A phenylalanine on one of the target's helices lies at the edge of a patch of alanines and leucines, and this is the surface the nanobody approaches. The target is a putative PIN family toxin component of a toxin-antitoxin system from Pseudomonadota. All structures and binding effects here come from calculation rather than experiment.

Target sequence: MRWVLDTNVIVAAFRSRDGASNQILRHAIDQRFDLLLSTALFLEYEAVLKRDEIRAVPRHSLSDVDRIMASIAALATPVDILFRTRPRLRDAGDEMILEVALNGMASAIVTHNLRDFETHPPPECEVLVPRVALEKLIK

Starting nanobody sequence: EVQLVESGGGLVQPGGSLRLSCAASGGSLSTYGMGWFRQAPGKEREFVAAINWSGGFKAYADSVKGRFTISADNSKNTAYLQMNSLKPEDTAVYYCAKLKGLYDFDWGQGTLVTVSS

Predicted complex (target, then binder):
Amino acid sequence: MRWVLDTNVIVAAFRSRDGASNQILRHAIDQRFDLLLSTALFLEYEAVLKRDEIRAVPRHSLSDVDRIMASIAALATPVDILFRTRPRLRDAGDEMILEVALNGMASAIVTHNLRDFETHPPPECEVLVPRVALEKLIK
Amino acid sequence: EVQLVESGGGLVQPGGSLRLSCAASGGSLSTYGMGWFRQAPGKEREFVAAINWSGGFKAYADSVKGRFTISADNSKNTAYLQMNSLKPEDTAVYYCAKLKGLYDFDWGQGTLVTVSS
């Protein structure tokens, strides 16, 4: 299984160690799926996780975010962006997710916001909320 | 069990270069990421660089981007950190790490890098 995680899933993963999003990342370490990532999306994850309002709940230092980013980098499968999405129909964040999914031949996009991706999903690509995605990993 | 051994530290003048090595030995190591962290006296251990063994994905802390390069040689089970344009603030004990969980790493013993005139 080849999956792309929307930035909001990454944020949720580090707000709660017991949540579905956190468990999904632990399954990536166990190689239950390939976490697809581009350099641009990796940098977006880092920028969002370093925002003061995101680090306040739960409280994370910048050093804690660096440890998180080290973990994500270590388990990610790199995707080179050879094809851009056409036309631009969404904001830059959604476009990065779609580009990784297309160029990496993702089987799923995992997101808290299904509506962001339901209109034009990549071919043979599901759009899943974290709880549903986790159910696929544990069954 | 996997053991990690760092080497290549030493004393270097500002503007100089060093290459650190992290050799992994023991059980199967076929599918895990590795990273470099550093700890200066009186400070928290901080991230430096990470690499994905299977995909070659690389990440760097902002403070070292453009100066440090992480690489790996899968045939030798070894990760490297090439450190160029070294500054006194790079002085620290450098640790390599194996990813064990999201918040849990296996650490090497560390190798000291001192950047001083």

Numbering is sequential along each chain, not by an antibody scheme. The phenylalanine is target F42, met by binder F57 and A59 in CDR2. CDR3 lies across target F14, L25, I29 and S71, while the framework meets the helix carrying target D66 and A70. Each design is compared with the working design, initially the starting nanobody.

T31->I, in CDR1, leaves predicted binding essentially unchanged. The threonine only grazes target Q31, and the isoleucine finds no lasting partner, so its extra hydrophobic surface seems to go unused. T31 stays.

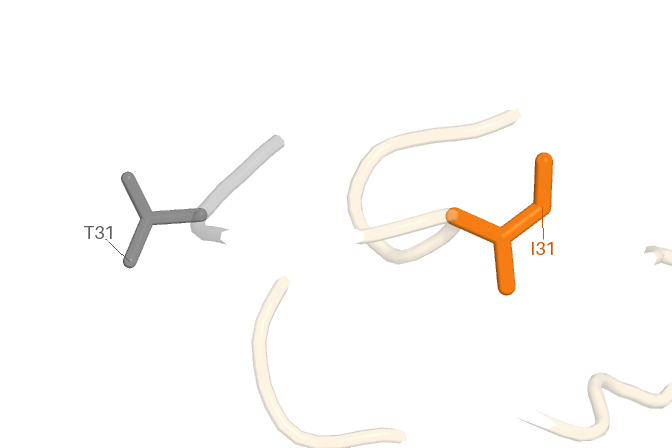
T31->I, with the old binder laid onto the new pose, the old side chain gray and the new one orange; target residues, blue in close-ups, are too distant to be drawn. In every panel, a dashed line is a polar contact in that particular model; the text follows the consensus of the predictions, so the two can differ.

F57->N is strongly disfavored by the calculation. The phenylalanine rests against target L37, F42, A73, A76 and P78, a nonpolar cluster well suited to an aromatic ring. With a small polar amide there, the nanobody cannot be placed reliably.

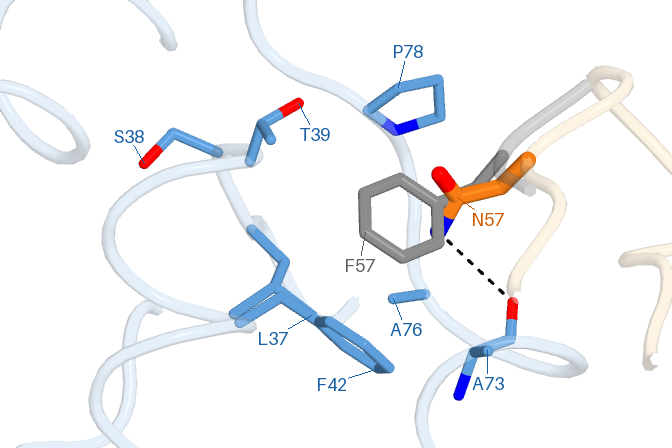
F57->N, with target L37, F42, A73, A76 and P78.

F57->S is predicted to weaken binding greatly. Again no dependable binding mode emerges, probably because a short hydroxyl side chain leaves the cluster around target F42 uncovered.

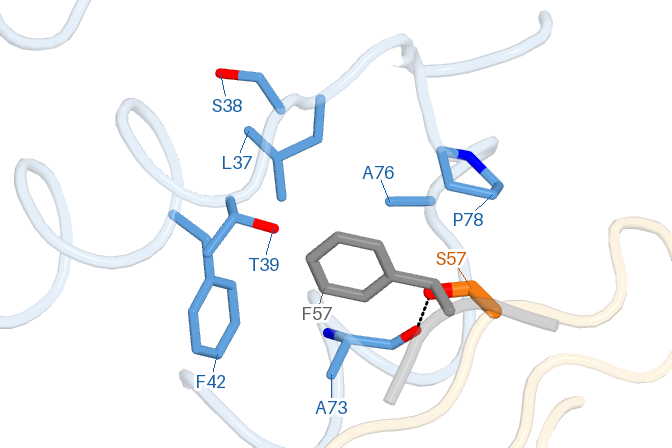
F57->S beside target L37, F42 and P78.

With A59->S, the nanobody is expected to be a weaker binder. Both side chains touch target F42, but the serine brings a hydroxyl to a nonpolar ring, which may be the cost. Elsewhere, binder N52 and G101 gain hydrogen bonds, L99 trades target S71 and L75 for A70, and binder F37 loses A70. A59 is retained.

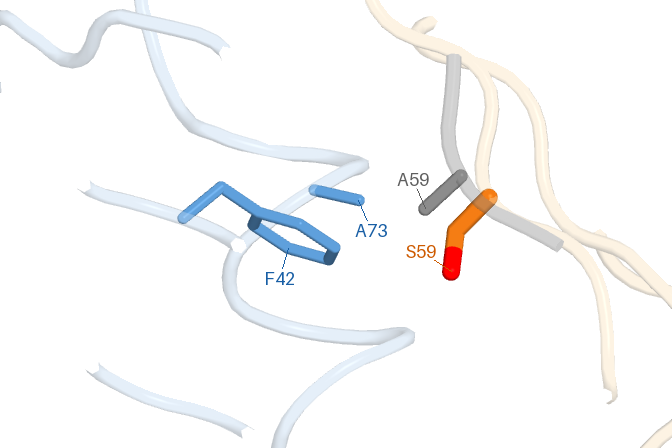
A59->S, with target F42 and A73.

The calculation heavily disfavors G33->N, in CDR1. The glycine sits just within reach of target A74, and the asparagine version has no trustworthy placement. There may be too little room for a side chain.

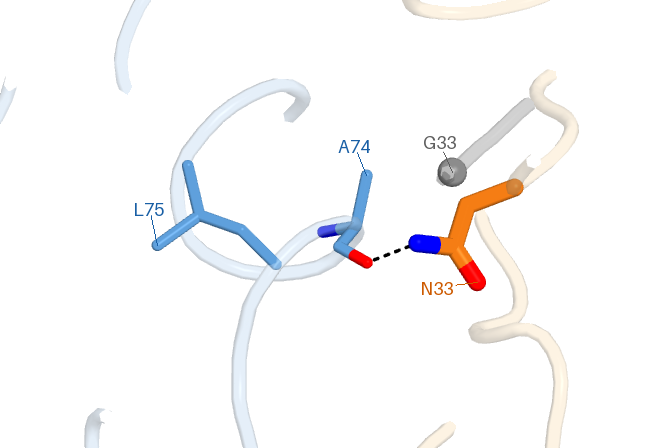
G33->N near target A74 and L75.

G101->T, in CDR3, is neither favored nor disfavored by the calculation. Glycine and threonine both merely brush target I29 and S71, so the added atoms appear to be tolerated without contributing. The glycine remains.

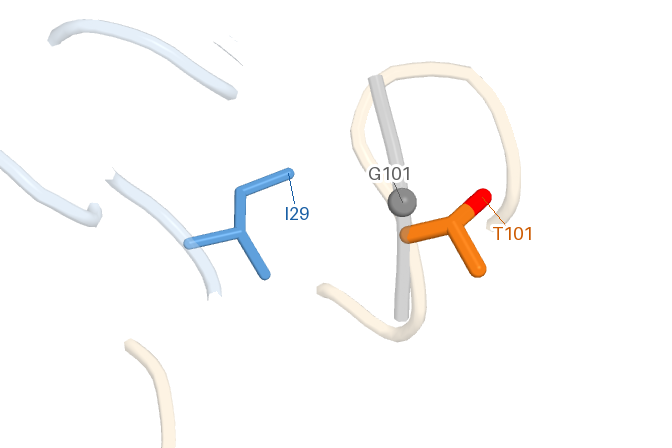
G101->T next to target I29.

L102->Y, also in CDR3, is predicted to weaken binding. The leucine nestles among target F14, L25, R26 and I29, whereas the tyrosine holds only L25 and I29. A long, flat ring with a polar tip seems to fit this mostly hydrophobic spot less well, and the edit is dropped.

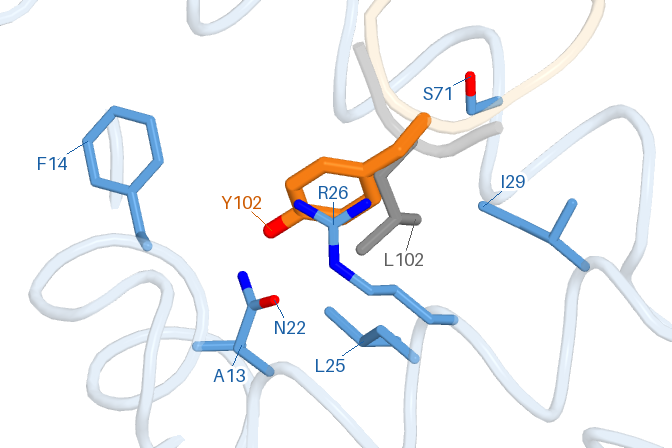
L102->Y among target F14, L25, R26 and I29.

A59->V is expected to bind about as well as the working design. Valine keeps the nonpolar contact with target F42. Nearby, binder N52 gains hydrogen bonds to the backbone of target A73 and A74, and binder W53 reaches target L75, but binder F37, N52 and L99 each give up some packing. Set beside the serine result, this suggests that polarity matters more here than a modest increase in size. The alanine stays.

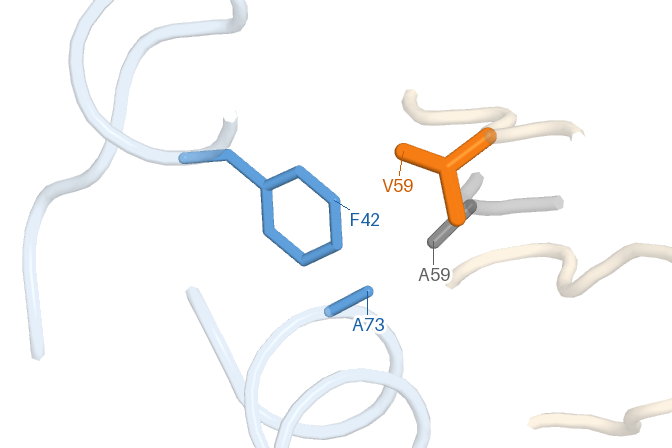
A59->V, with target F42 and A73.

N52->S, in CDR2, is predicted to strengthen binding. Asparagine and serine both lie against target A74 and hydrogen-bond to the backbone of A76, so the contacts alone do not explain the gain. The shorter side chain may make that bond with less crowding. S52 joins the working design.

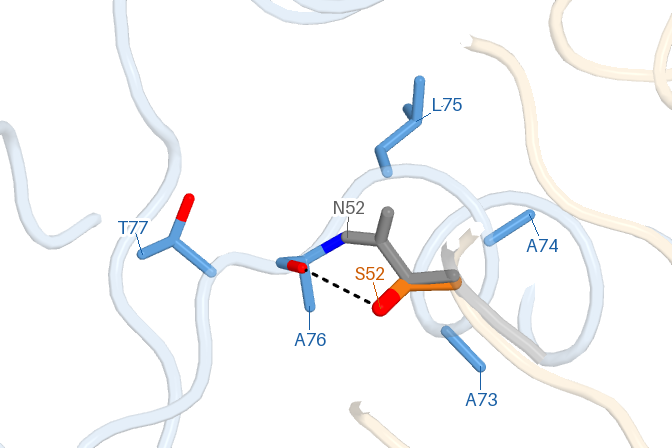
N52->S along the target stretch from A73 to T77.

F57->L is expected to give a much weaker binder. In the working design the ring now spans target L37, S38, T39, F42, A73, A76 and P78, and leucine keeps only L37 and P78. Hydrophobic character alone does not appear to be enough without the ring's breadth.

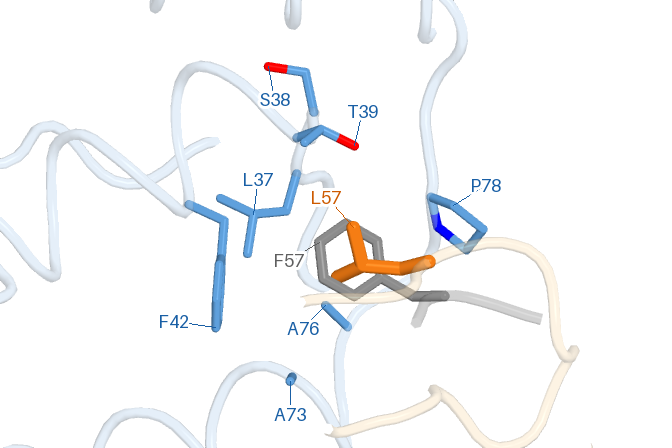
F57->L, with target L37, S38, T39, F42, A73, A76 and P78.

L102->T is sharply disfavored by the calculation. The leucine at this stage leans on target L25 and I29, with a backbone hydrogen bond to S71, while threonine only skims N22, R26 and I29. Binder S52 also loses its packing against target A74, and binder Y103 its hydrogen bond to target N22. Threonine is probably too short and polar to seat the loop.

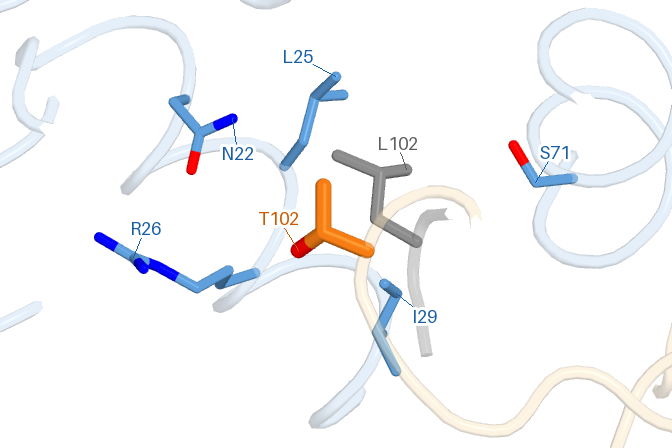
L102->T amid target N22, L25, R26, I29 and S71.

For F57->E, the prediction is a large weakening of binding. The complex no longer settles into a credible arrangement. Putting a carboxylate where the ring meets target L37, F42 and P78 would likely mean stripping water from a charge with nothing to balance it.

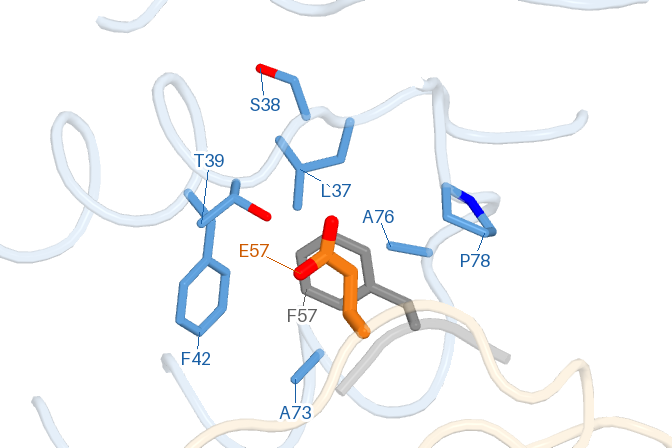
F57->E, with target L37, F42 and P78.

F57->G is also expected to be a far weaker binder. Glycine offers no side chain to the cluster around target F42, and the nanobody's position becomes uncertain. Since no polar group is introduced, losing the ring seems enough to explain the result.

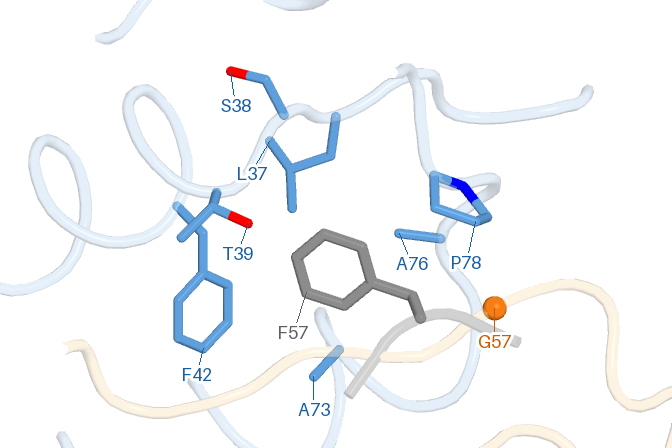
F57->G near target F42, A73 and A76.

G33->I is predicted to weaken binding severely. The glycine's light touch on target A74 disappears, and isoleucine establishes nothing in its place. Binder L99 also loses A74, and binder Y103 its hydrogen bond to target N22. With both a polar and a nonpolar replacement faring badly, bulk is the likely problem.

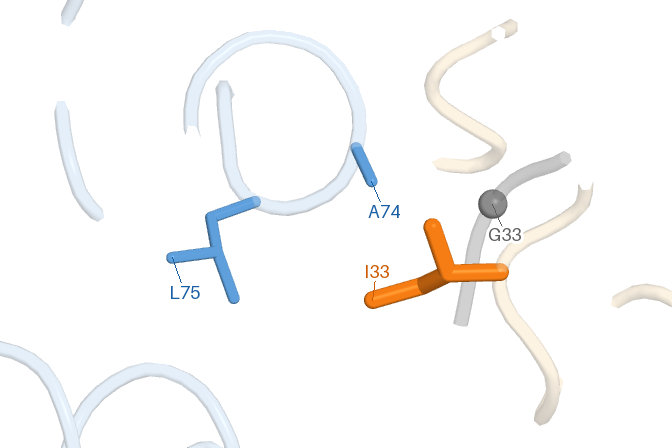
G33->I beside target A74 and L75.

The calculation strongly disfavors S52->I. Serine fits against target A74 and bonds to the backbone of A76, but with isoleucine no convincing complex is found. The branched side chain cannot form that hydrogen bond and may also crowd the target backbone.

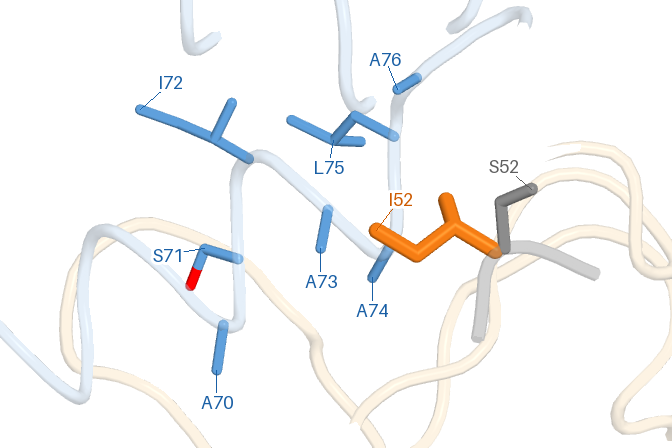
S52->I laid onto the earlier design's pose, with target A70 through A76.

G55->K, in CDR2, is favored by the calculation. The glycine has no persistent contact, whereas lysine lies along target A76 and T77 and hydrogen-bonds to the backbone of L75. Binder T31 also gains a backbone hydrogen bond to target Q31. Lysine's long chain and polar tip plausibly extend the hold on this stretch, and K55 is carried forward alongside S52.

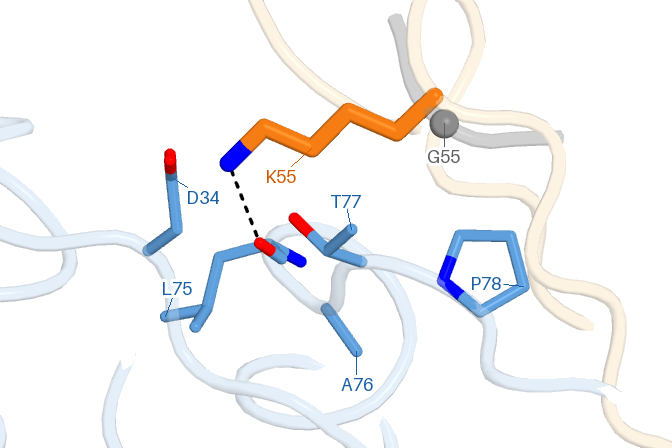
G55->K, with target D34, L75, A76, T77 and P78.

With F57->W, the nanobody is expected to be a much weaker binder. Tryptophan meets the same target residues as phenylalanine (L37, S38, F42, A73, A76 and P78), and binder S52 even gains a hydrogen bond to the backbone of target A74. The contacts do not account for the drop, though the larger ring may fit with strain. F57 stays.

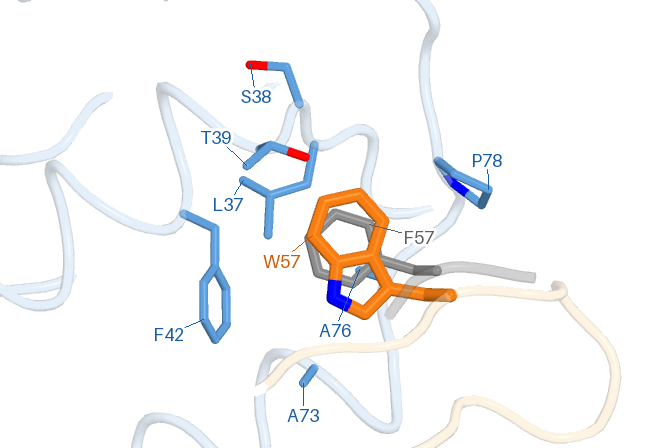
F57->W against target L37, S38, F42, A73, A76 and P78.

The best design overall carries N52->S and G55->K. It is expected to be a much stronger binder than the starting nanobody, and its interface is modelled with confidence.

Final nanobody sequence: EVQLVESGGGLVQPGGSLRLSCAASGGSLSTYGMGWFRQAPGKEREFVAAISWSKGFKAYADSVKGRFTISADNSKNTAYLQMNSLKPEDTAVYYCAKLKGLYDFDWGQGTLVTVSS

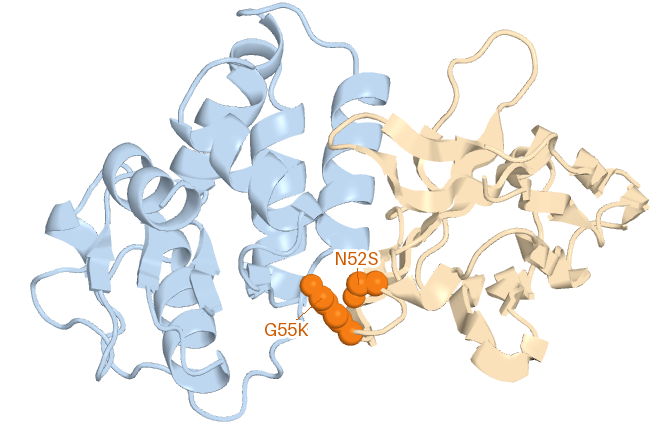
The final complex, target pale blue and binder pale orange, with the side chains that differ from the start as orange spheres.

Against this target, the predictions favor phenylalanine at binder position 57, covering the cluster around target L37, F42 and P78. Smaller, polar, charged and larger replacements are all strongly disfavored. Beside it, position 59 suits a small nonpolar residue, alanine or valine rather than serine.

Along target A74 to T77, the predictions favor close approach and hydrogen bonds to the target backbone. That means serine at binder position 52, lysine at 55 and glycine at 33, whose own backbone bonds to that of target A74 in the final model. Added bulk at 33 and isoleucine at 52 are best avoided.

In CDR3, leucine at 102 is favored over tyrosine or threonine for target L25 and I29. Binder L99, Y103 and F105 and framework residues F37, R45 and F47 complete the modelled interface, though no edit tests them. Positions 31 and 101 tolerate the larger side chains tried, with no predicted gain.